Side-chain swaps in a minibinder against a Y domain-containing protein

The target was the two component regulator three Y domain-containing protein from Oscillospiraceae.

Target sequence: MDITSDIYVENEPVLKNLEIWMETNKNVILINRPEIQHKETDKNLFWYVTKNGEFSKCFQAYSKTWTNFLTFADKGDYTVTLVTDYDEATGECTSISNTIEYTIE

Starting 90-residue minibinder: GPTYSDEDYEEAREAYEEAVAELGELADGPPSFSELSKEDQRVLAAIVVAFRNDEPLSPSTIAALESNPNRMIKEAAIRVFRRRARRRRQ

In silico complex, binder last:
């Protein structure tokens, strides 16, 4: 029916100071981000993860209805930040959210 | 062994069908729960049981969940997870 509802945006998205938050249970962590209706922006968002102070992985955070379901088997101290413009060759990116810290026992 | 009850599968089906009803427009007409492979149905049942028992997910369940191209599987898992997480937070 409504094929244009998923691009409703009154203003262009603000790609800084976004709030992300976590929910946890055992070895499962769900990291949540705000909805962003602008599809091109949504495809350029990434979850940037460090483990014990070192880069661990960075992967696309396509849709905010797709909250990241993060599962970790390894013990460690982790951080997650939402970033944009990730350059795989250099590791450069732009942070657009707070950083969440968590530990896997 | 690795068998799950009808009740486990029913909870898995309910979570999956809720995901499809809410988000199916974004996923290009995803399959119904009954149209999923037996492996995918079993992964969801395993997640239901693990979260019900307050146990961690197994490595094989994690791998299956992370590699699945059907977005509704992860969305179903999130719904099972939030049901348990909401109860814990009050």
């Amino acid at each position: 029916m409504d094929i244009t509802s998923d691009i409703y945006v009154e203003n262009e998205p603000v790609l800084k100071n976004l709030e992300i938050w976590m929910e946890t249970n055992k070895n499962v962590i769900l990291i949540n981000r705000p909805e962003i209706q602008h599809k091109e922006t949504d495809k350029n968002l990434f979850w940037y993860v460090t483990k014990n102070g070192e880069f661990s992985k960075c992967f696309q955070a396509y849709s905010k209805t797709w909250t990241n379901f993060l599962t970790f088997a390894d013990k460690g101290d982790y951080t997650v930040t939402l970033v944009t413009d990730y350059d795989e060759a250099t590791g450069e990116c732009t942070s657009i959210s707070n950083t969440i810290e968590y530990t896997i026992e | 062994g690795p068998t799950y009850s009808d009740e486990d599968y029913e909870e898995a089906r309910e979570a999956y069908e809720e995901a499809v009803a809410e988000l199916g427009e974004l996923a290009d007409g995803p399959p119904s729960f009954s149209e999923l492979s037996k492996e995918d149905q079993r992964v969801l049942a395993a997640i239901v049981v693990a979260f019900r028992n307050d146990e961690p997910l197994s490595p094989s369940t994690i791998a299956a969940l992370e590699s699945n191209p059907n977005r509704m599987i992860k969305e179903a898992a999130i719904r099972v997870f939030r049901r348990r997480a909401r109860r814990r937070r009050q």

All structures and changes in binding described here were predicted by computation, and none was measured.

The first mutant, p.Lys74Ile, replaced a lysine in binder helix 4 that had no steady target contact. It ranked far below the starting design, which remained the baseline, and could not be placed confidently on the target. The contacts did not explain this loss.

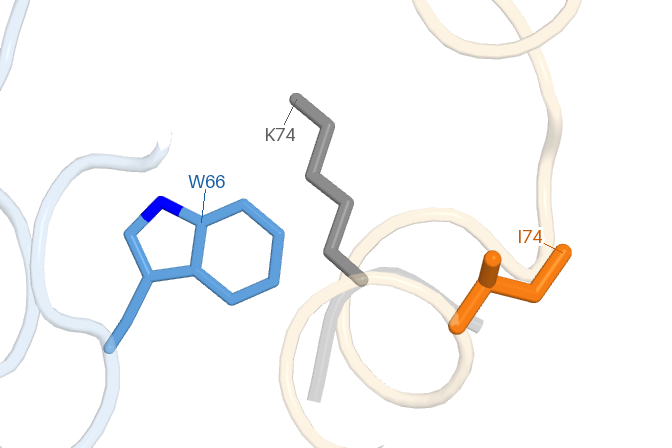
The p.Lys74Ile swap laid onto the earlier pose near target Trp66, with the old side chain gray, the new one orange and the target blue. These views use one predicted model apiece and draw its polar contacts as dashes; some don't hold up in repeat predictions, and the text doesn't count them.

In p.Asp54Tyr/p.Ala77Ser/p.Arg82Lys, the binder's loop residue Asp54 had formed a salt bridge with target Lys26. In helix 4, Ala77 had grazed target Phe69, while Arg82 had paired with target Glu23, packed against target Leu30 and hydrogen-bonded to target Asn32. Predicted affinity fell sharply, and no reliable pose emerged. Tyrosine lacks aspartate's charge and lysine has fewer hydrogen-bond donors than arginine, so either polar site may have suffered.

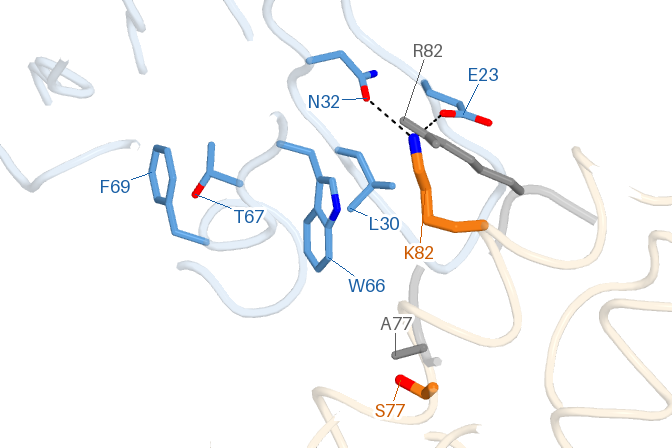
The p.Arg82Lys/p.Ala77Ser swaps with target Glu23, Leu30, Asn32 and Phe69.

The mutant p.Glu66Gln/p.Glu75Gln/p.Arg82Val changed the same arginine, a helix 3 glutamate hydrogen-bonded to target Thr71, and a helix 4 glutamate that brushed target Thr65. It scored far below the baseline, with its placement uncertain. Valine cannot form a salt bridge with target Glu23, a plausible cost, although no swap was isolated.

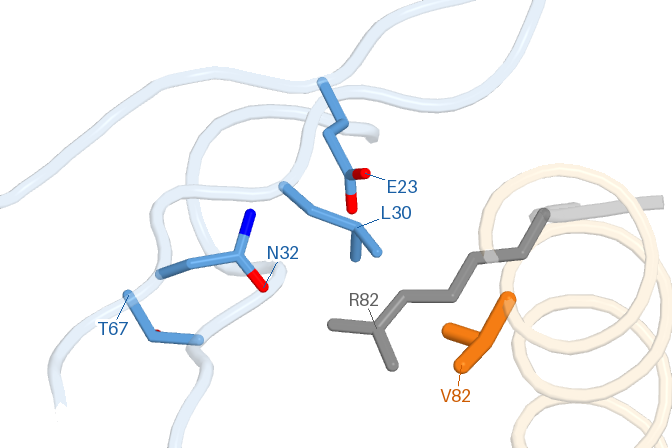
The p.Arg82Val swap with target Glu23, Leu30, Asn32 and Thr67.

With p.Asp54Pro/p.Glu75Tyr, the binder exchanged the acids beside target Lys26 and Thr65, respectively. The modelled interface deteriorated greatly and had no dependable geometry. Losing the salt bridge, constraining the loop with proline or adding a bulky ring could each have contributed.

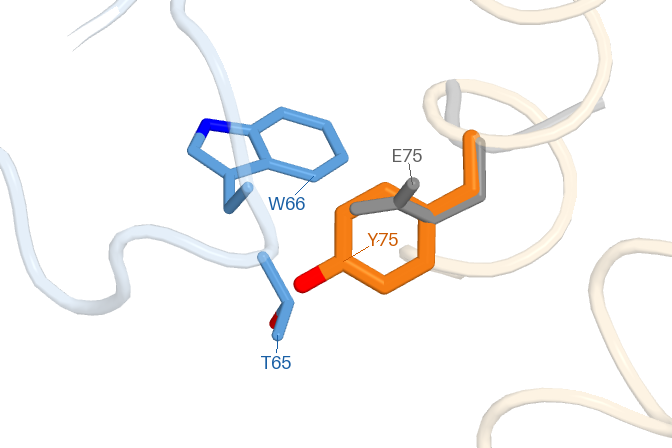
The p.Glu75Tyr swap on the earlier pose, beside target Thr65 and Trp66.

Next, p.Glu55Ser/p.Glu75Trp/p.Ala77Pro altered one loop and two helix 4 residues that had lightly touched target Lys26, Thr65 and Phe69, respectively. The mutant ranked lower, and its pose was unresolved. Proline lacks the backbone hydrogen-bond donor that a helix uses and may have distorted helix 4.

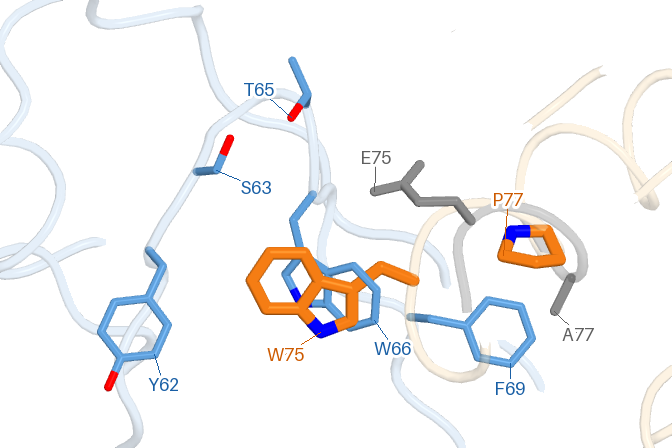
The p.Glu75Trp/p.Ala77Pro swaps on the earlier pose, near target Thr65, Trp66 and Phe69.

The single swap p.Lys38Arg concerned a helix 2 lysine with no lasting target contact. Predicted affinity was essentially unchanged, and the swap was not kept. Arginine also found no partner, as might be expected of a conservative change away from the interface.

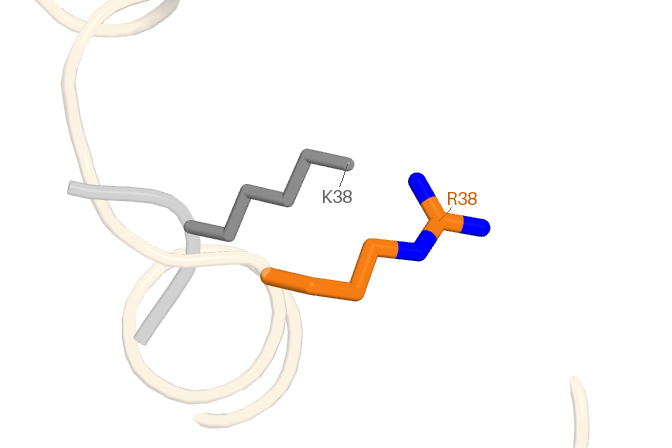
The p.Lys38Arg swap, with no target residue close enough to draw.

In helix 4, p.Ala77Gln/p.Phe81Tyr replaced the alanine beside target Phe69 and a ring that had nestled among target Glu23, Thr24, Asn25, Val28, Leu30 and Phe69. This mutant ranked far lower and gave no trustworthy pose. Both new side chains were larger and more polar, which may have suited this partly hydrophobic strand surface poorly.

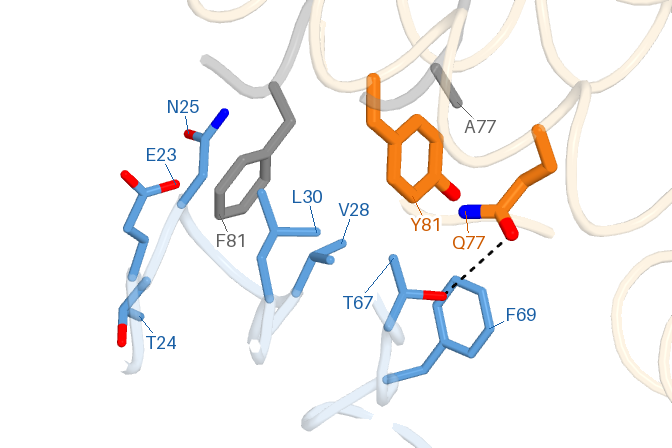
The p.Phe81Tyr/p.Ala77Gln swaps with target Asn25, Val28, Leu30 and Phe69.

The pair p.Lys74Ala/p.Phe81Leu changed the same ring together with the helix 4 lysine that lacked a steady partner. Predicted affinity fell steeply, leaving the binding mode uncertain. Leucine probably covered less of the target strands, but an earlier swap at binder position 74 had been very costly alone.

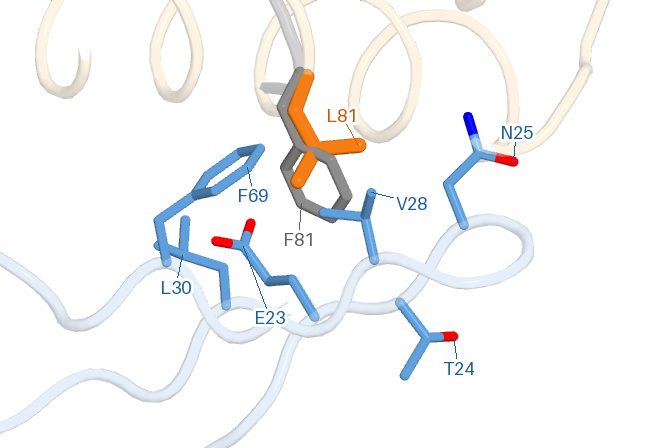
The p.Phe81Leu swap on the earlier pose, among target Val28, Leu30 and Phe69.

In p.Asp54Leu/p.Glu75Gln/p.Arg88Gln, the loop aspartate had paired with target Lys26, and the two helix 4 residues had skimmed target Thr65 and Thr24. The mutant scored far below the baseline and could not be positioned reliably. Like the other Asp54 replacements, leucine removed the charge facing target Lys26, a possible shared cause.

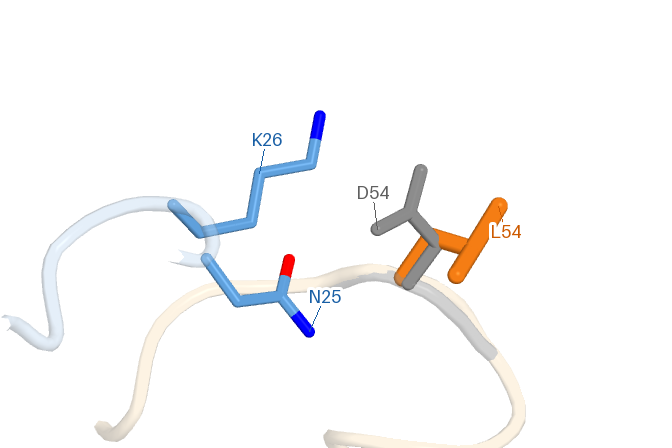
The p.Asp54Leu swap on the earlier pose, beside target Asn25 and Lys26.

Another helix 4 mutant, p.Arg71Gln/p.Lys74Trp/p.Phe81Leu, changed an arginine that grazed target Tyr62, the unpartnered lysine and the broadly packed ring. The modelled interface deteriorated severely, with no convincing pose. The result echoed the earlier change at binder positions 74 and 81 and therefore said little about Gln71.

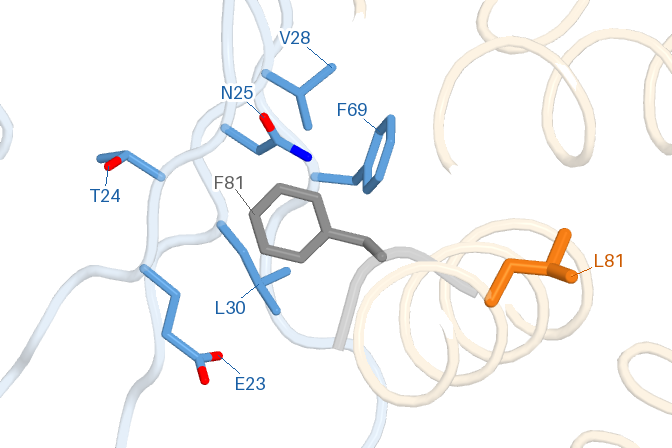
The p.Phe81Leu swap on the earlier pose, with target Glu23, Val28, Leu30 and Phe69.

The swaps p.Leu26His/p.Arg88Glu replaced a loop leucine without steady target contacts and the helix 4 arginine at the edge of target Thr24. The mutant ranked about level with the baseline and was set aside. Neither new residue engaged the target. Binder Glu75 and Ile78 gained packing against target Thr65 and Thr67, respectively, so added contacts did not guarantee a higher rank.

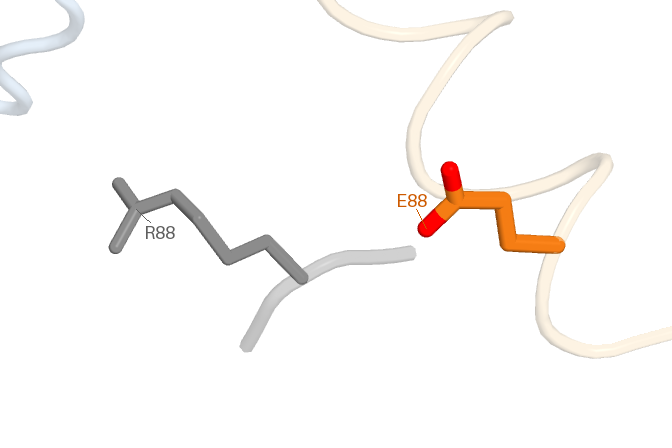
The p.Arg88Glu swap, with the old binder laid onto the new pose and no target residue near enough to draw.

With p.Lys74Tyr/p.Glu75Asp, the unpartnered lysine changed alongside its helix 4 neighbour, which had brushed target Thr65. A large fall in predicted affinity followed, and the complex was poorly defined. Every Lys74 replacement had removed a positive charge, which might have supported the binder's fold or longer-range attraction, although the contacts showed neither.

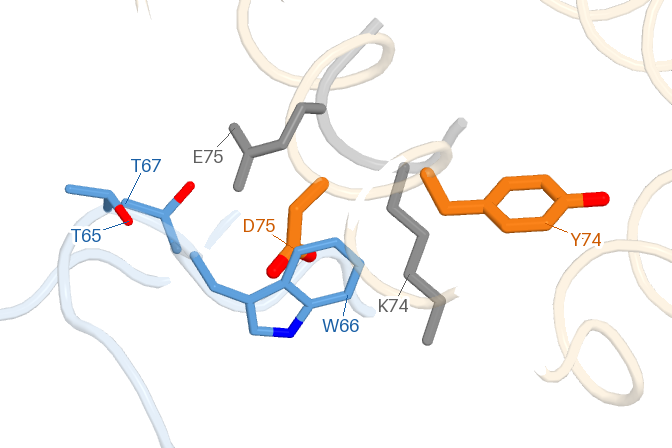
The p.Glu75Asp/p.Lys74Tyr swaps on the earlier pose, near target Thr65, Trp66 and Thr67.

The mutant p.Arg71Trp/p.Arg86Gln exchanged two helix 4 arginines, the first in slight contact with target Tyr62 and the second without a regular target partner. The modelled interface improved, and this became the baseline. Binder Trp71 packed against target Trp66, whereas Gln86 made no steady contact. Burial of surface between two aromatic side chains was the likelier explanation, but the swaps were not tested separately.

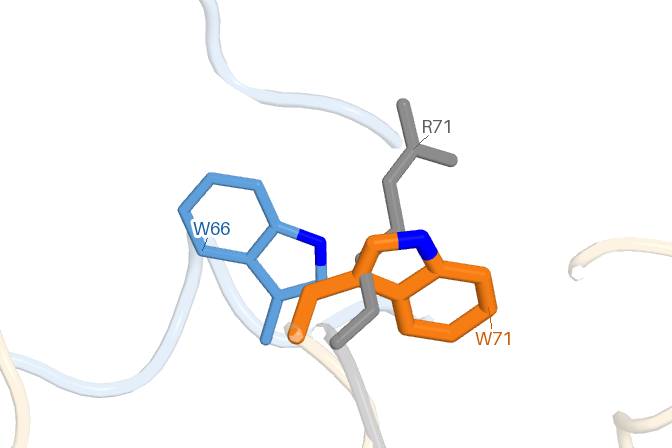
The p.Arg71Trp swap beside target Trp66, with the old binder laid onto the new pose.

On that background, p.Ala64Arg/p.Phe81Leu/p.Arg82Glu changed a helix 3 alanine with no stable target contact, the ring on the target strands and the arginine paired with target Glu23. It ranked far lower and yielded no credible pose. Binder Glu82 would have set one acid against another, perhaps compounding the loss of aromatic packing.

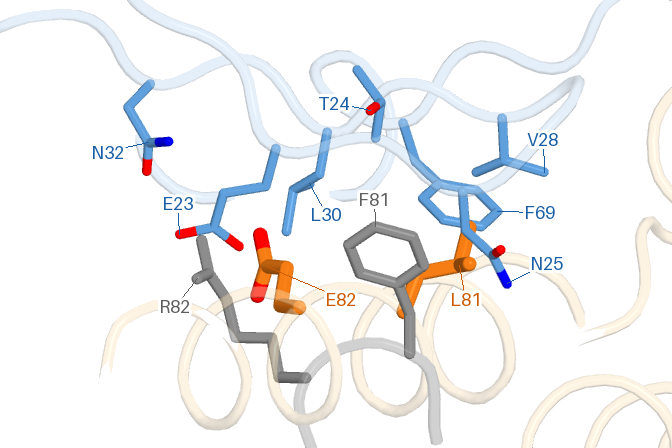
The p.Phe81Leu/p.Arg82Glu swaps on the earlier pose, with target Glu23, Val28, Leu30 and Asn32.

The swap p.Leu26Glu returned to the binder loop leucine that had no steady target contact. Predicted affinity rose, and the swap joined the baseline. Glu26 did not engage the target either, but Leu23 in binder helix 1 gained packing against target Lys64. The effect appeared indirect, possibly through charge or loop conformation. Histidine here had brought no gain, although it had come with a second swap.

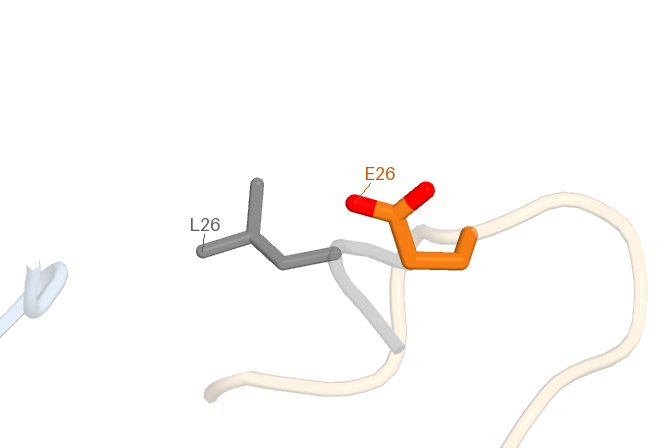
The p.Leu26Glu swap, with the old binder laid onto the new pose and no target residue within drawing range.

In p.Leu23Ser/p.Glu66Ser/p.Ile78Leu, binder Leu23 had made packing and a backbone hydrogen bond with target Lys64, and binder Glu66 had bonded to target Thr71. Ile78, in helix 4, had rested on target Leu30, Thr67, Asn68 and Phe69. The mutant scored far below the baseline, without a reliable placement. The short serines probably surrendered packing and reach, while leucine's different branching may have fitted less well.

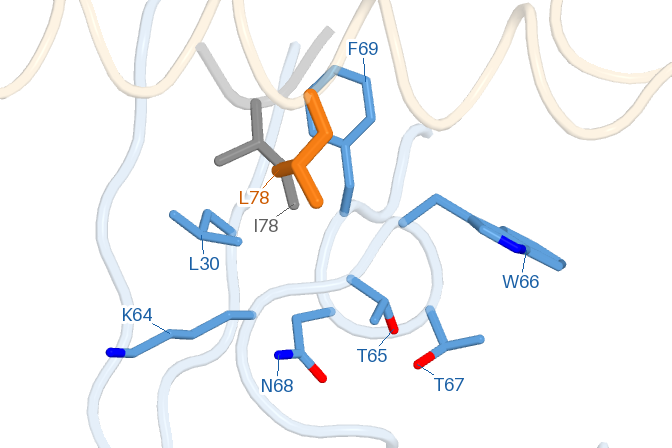
The p.Ile78Leu swap with target Leu30, Thr67, Asn68 and Phe69.

The combination p.Glu22Asp/p.Phe81Leu/p.Arg82Phe altered a helix 1 glutamate grazing target Lys64, the ring on the strands, and the arginine bonded to target Glu23, Asn32 and, in this baseline, Thr67. It ranked lower, and the pose shifted. Binder Asp22 and Leu81 made no steady contacts, while Phe82 took over the former ring's site on target Glu23, Thr24, Asn25, Val28 and Leu30. Binder Phe51 and Leu57 left target Phe69, and binder Ile62 left target Thr71. New packing against target Leu70 and Phe72 apparently did not repay these losses and the missing salt bridge.

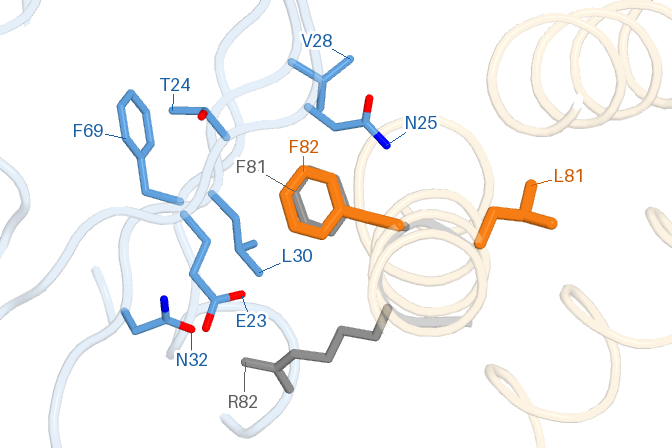
The p.Arg82Phe/p.Phe81Leu swaps with target Glu23, Thr24, Asn25, Val28 and Leu30.

In p.Ile78Leu/p.Phe81Leu/p.Arg82Phe, the same ring and arginine swaps accompanied a change to the isoleucine on target Leu30 and Thr67 to Phe69. Predicted affinity fell greatly, and the binder again moved. Leu78 touched only target Phe69, Leu81 only target Val28, and Phe82 target Glu23, Leu30 and Phe69. Binder Leu23 lost target Lys64, while binder Phe51 and Leu57 lost target Phe69. Reshaping helix 4 seemed to have displaced other parts of the interface.

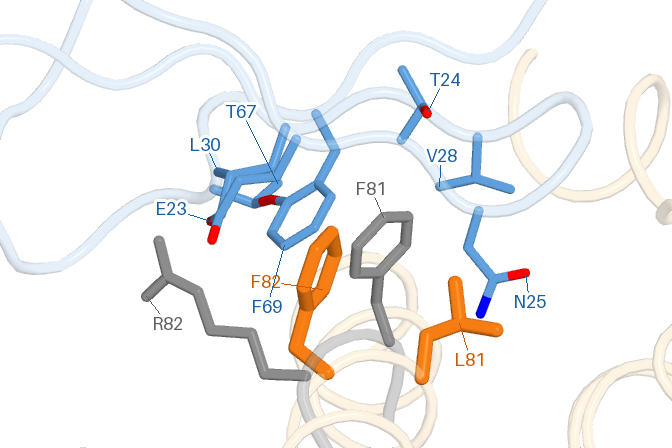
The p.Arg82Phe/p.Phe81Leu swaps with target Glu23, Val28, Leu30 and Phe69.

The mutant p.Pro56Leu/p.Pro59Ala/p.Arg84Trp replaced a loop proline lying against target Lys26 and Asn27, plus residues in helices 3 and 4 without steady target contacts. It ranked higher and became the baseline. Leu56 kept the proline's partners, Ala59 remained unengaged, and Trp84 packed against target Asn25. The indole may have widened the interface, and removing prolines may have let the backbone adjust, but their shares were not separated.

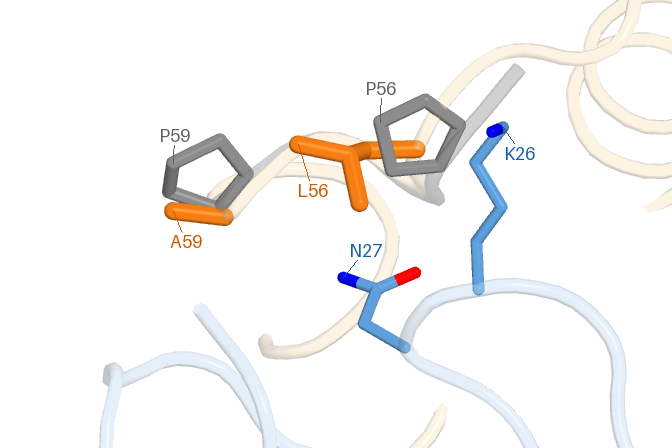
The p.Pro56Leu/p.Pro59Ala swaps with target Lys26 and Asn27.

The best design overall thus carried p.Leu26Glu/p.Pro56Leu/p.Pro59Ala/p.Arg71Trp/p.Arg84Trp/p.Arg86Gln. It ranked far above the starting design, and its interface was predicted with confidence.

Final sequence: GPTYSDEDYEEAREAYEEAVAELGEEADGPPSFSELSKEDQRVLAAIVVAFRNDELLSASTIAALESNPNWMIKEAAIRVFRRWAQRRRQ

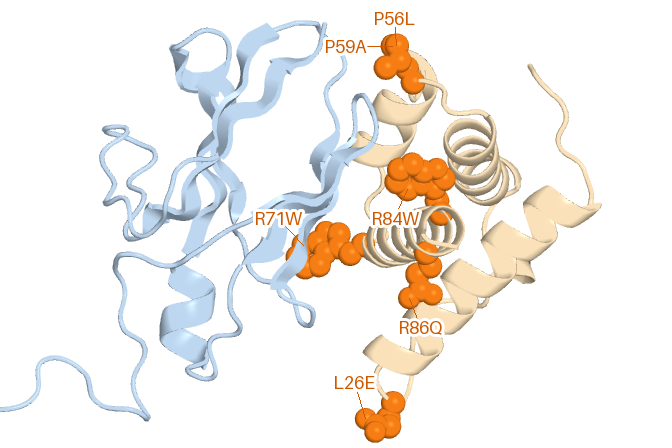
The whole final complex, with the target pale blue, the binder pale orange and side chains that differ from the start as orange spheres.

Taken together, the predictions favored hydrophobic cover for the strand surface around target Val28, Leu30 and Phe69, supplied by binder Phe51, Leu57, Leu65, a small Ala77, a branched Ile78 and an aromatic Phe81. At the margins, binder Ile62 lay against target Thr71 and Ala73, and binder Leu23 against target Lys64. Polar partners surrounded this core: binder Arg82 for target Glu23 and Asn32, binder Asp54 for target Lys26, binder Glu66 for target Thr71, and a backbone hydrogen bond between binder Leu57 and target Asn27.

Predicted gains came from the periphery, with glutamate at binder position 26 and with combinations placing tryptophan at 71 or 84. Only the glutamate was tested alone, and the Trp71 contact was not among those of the final model. The predictions disfavored replacing binder Lys74, despite its lack of steady contacts, and, on the evidence of combined swaps, removing the salt bridges, altering Glu75, Ala77, Ile78 or Phe81, or putting proline within helix 4.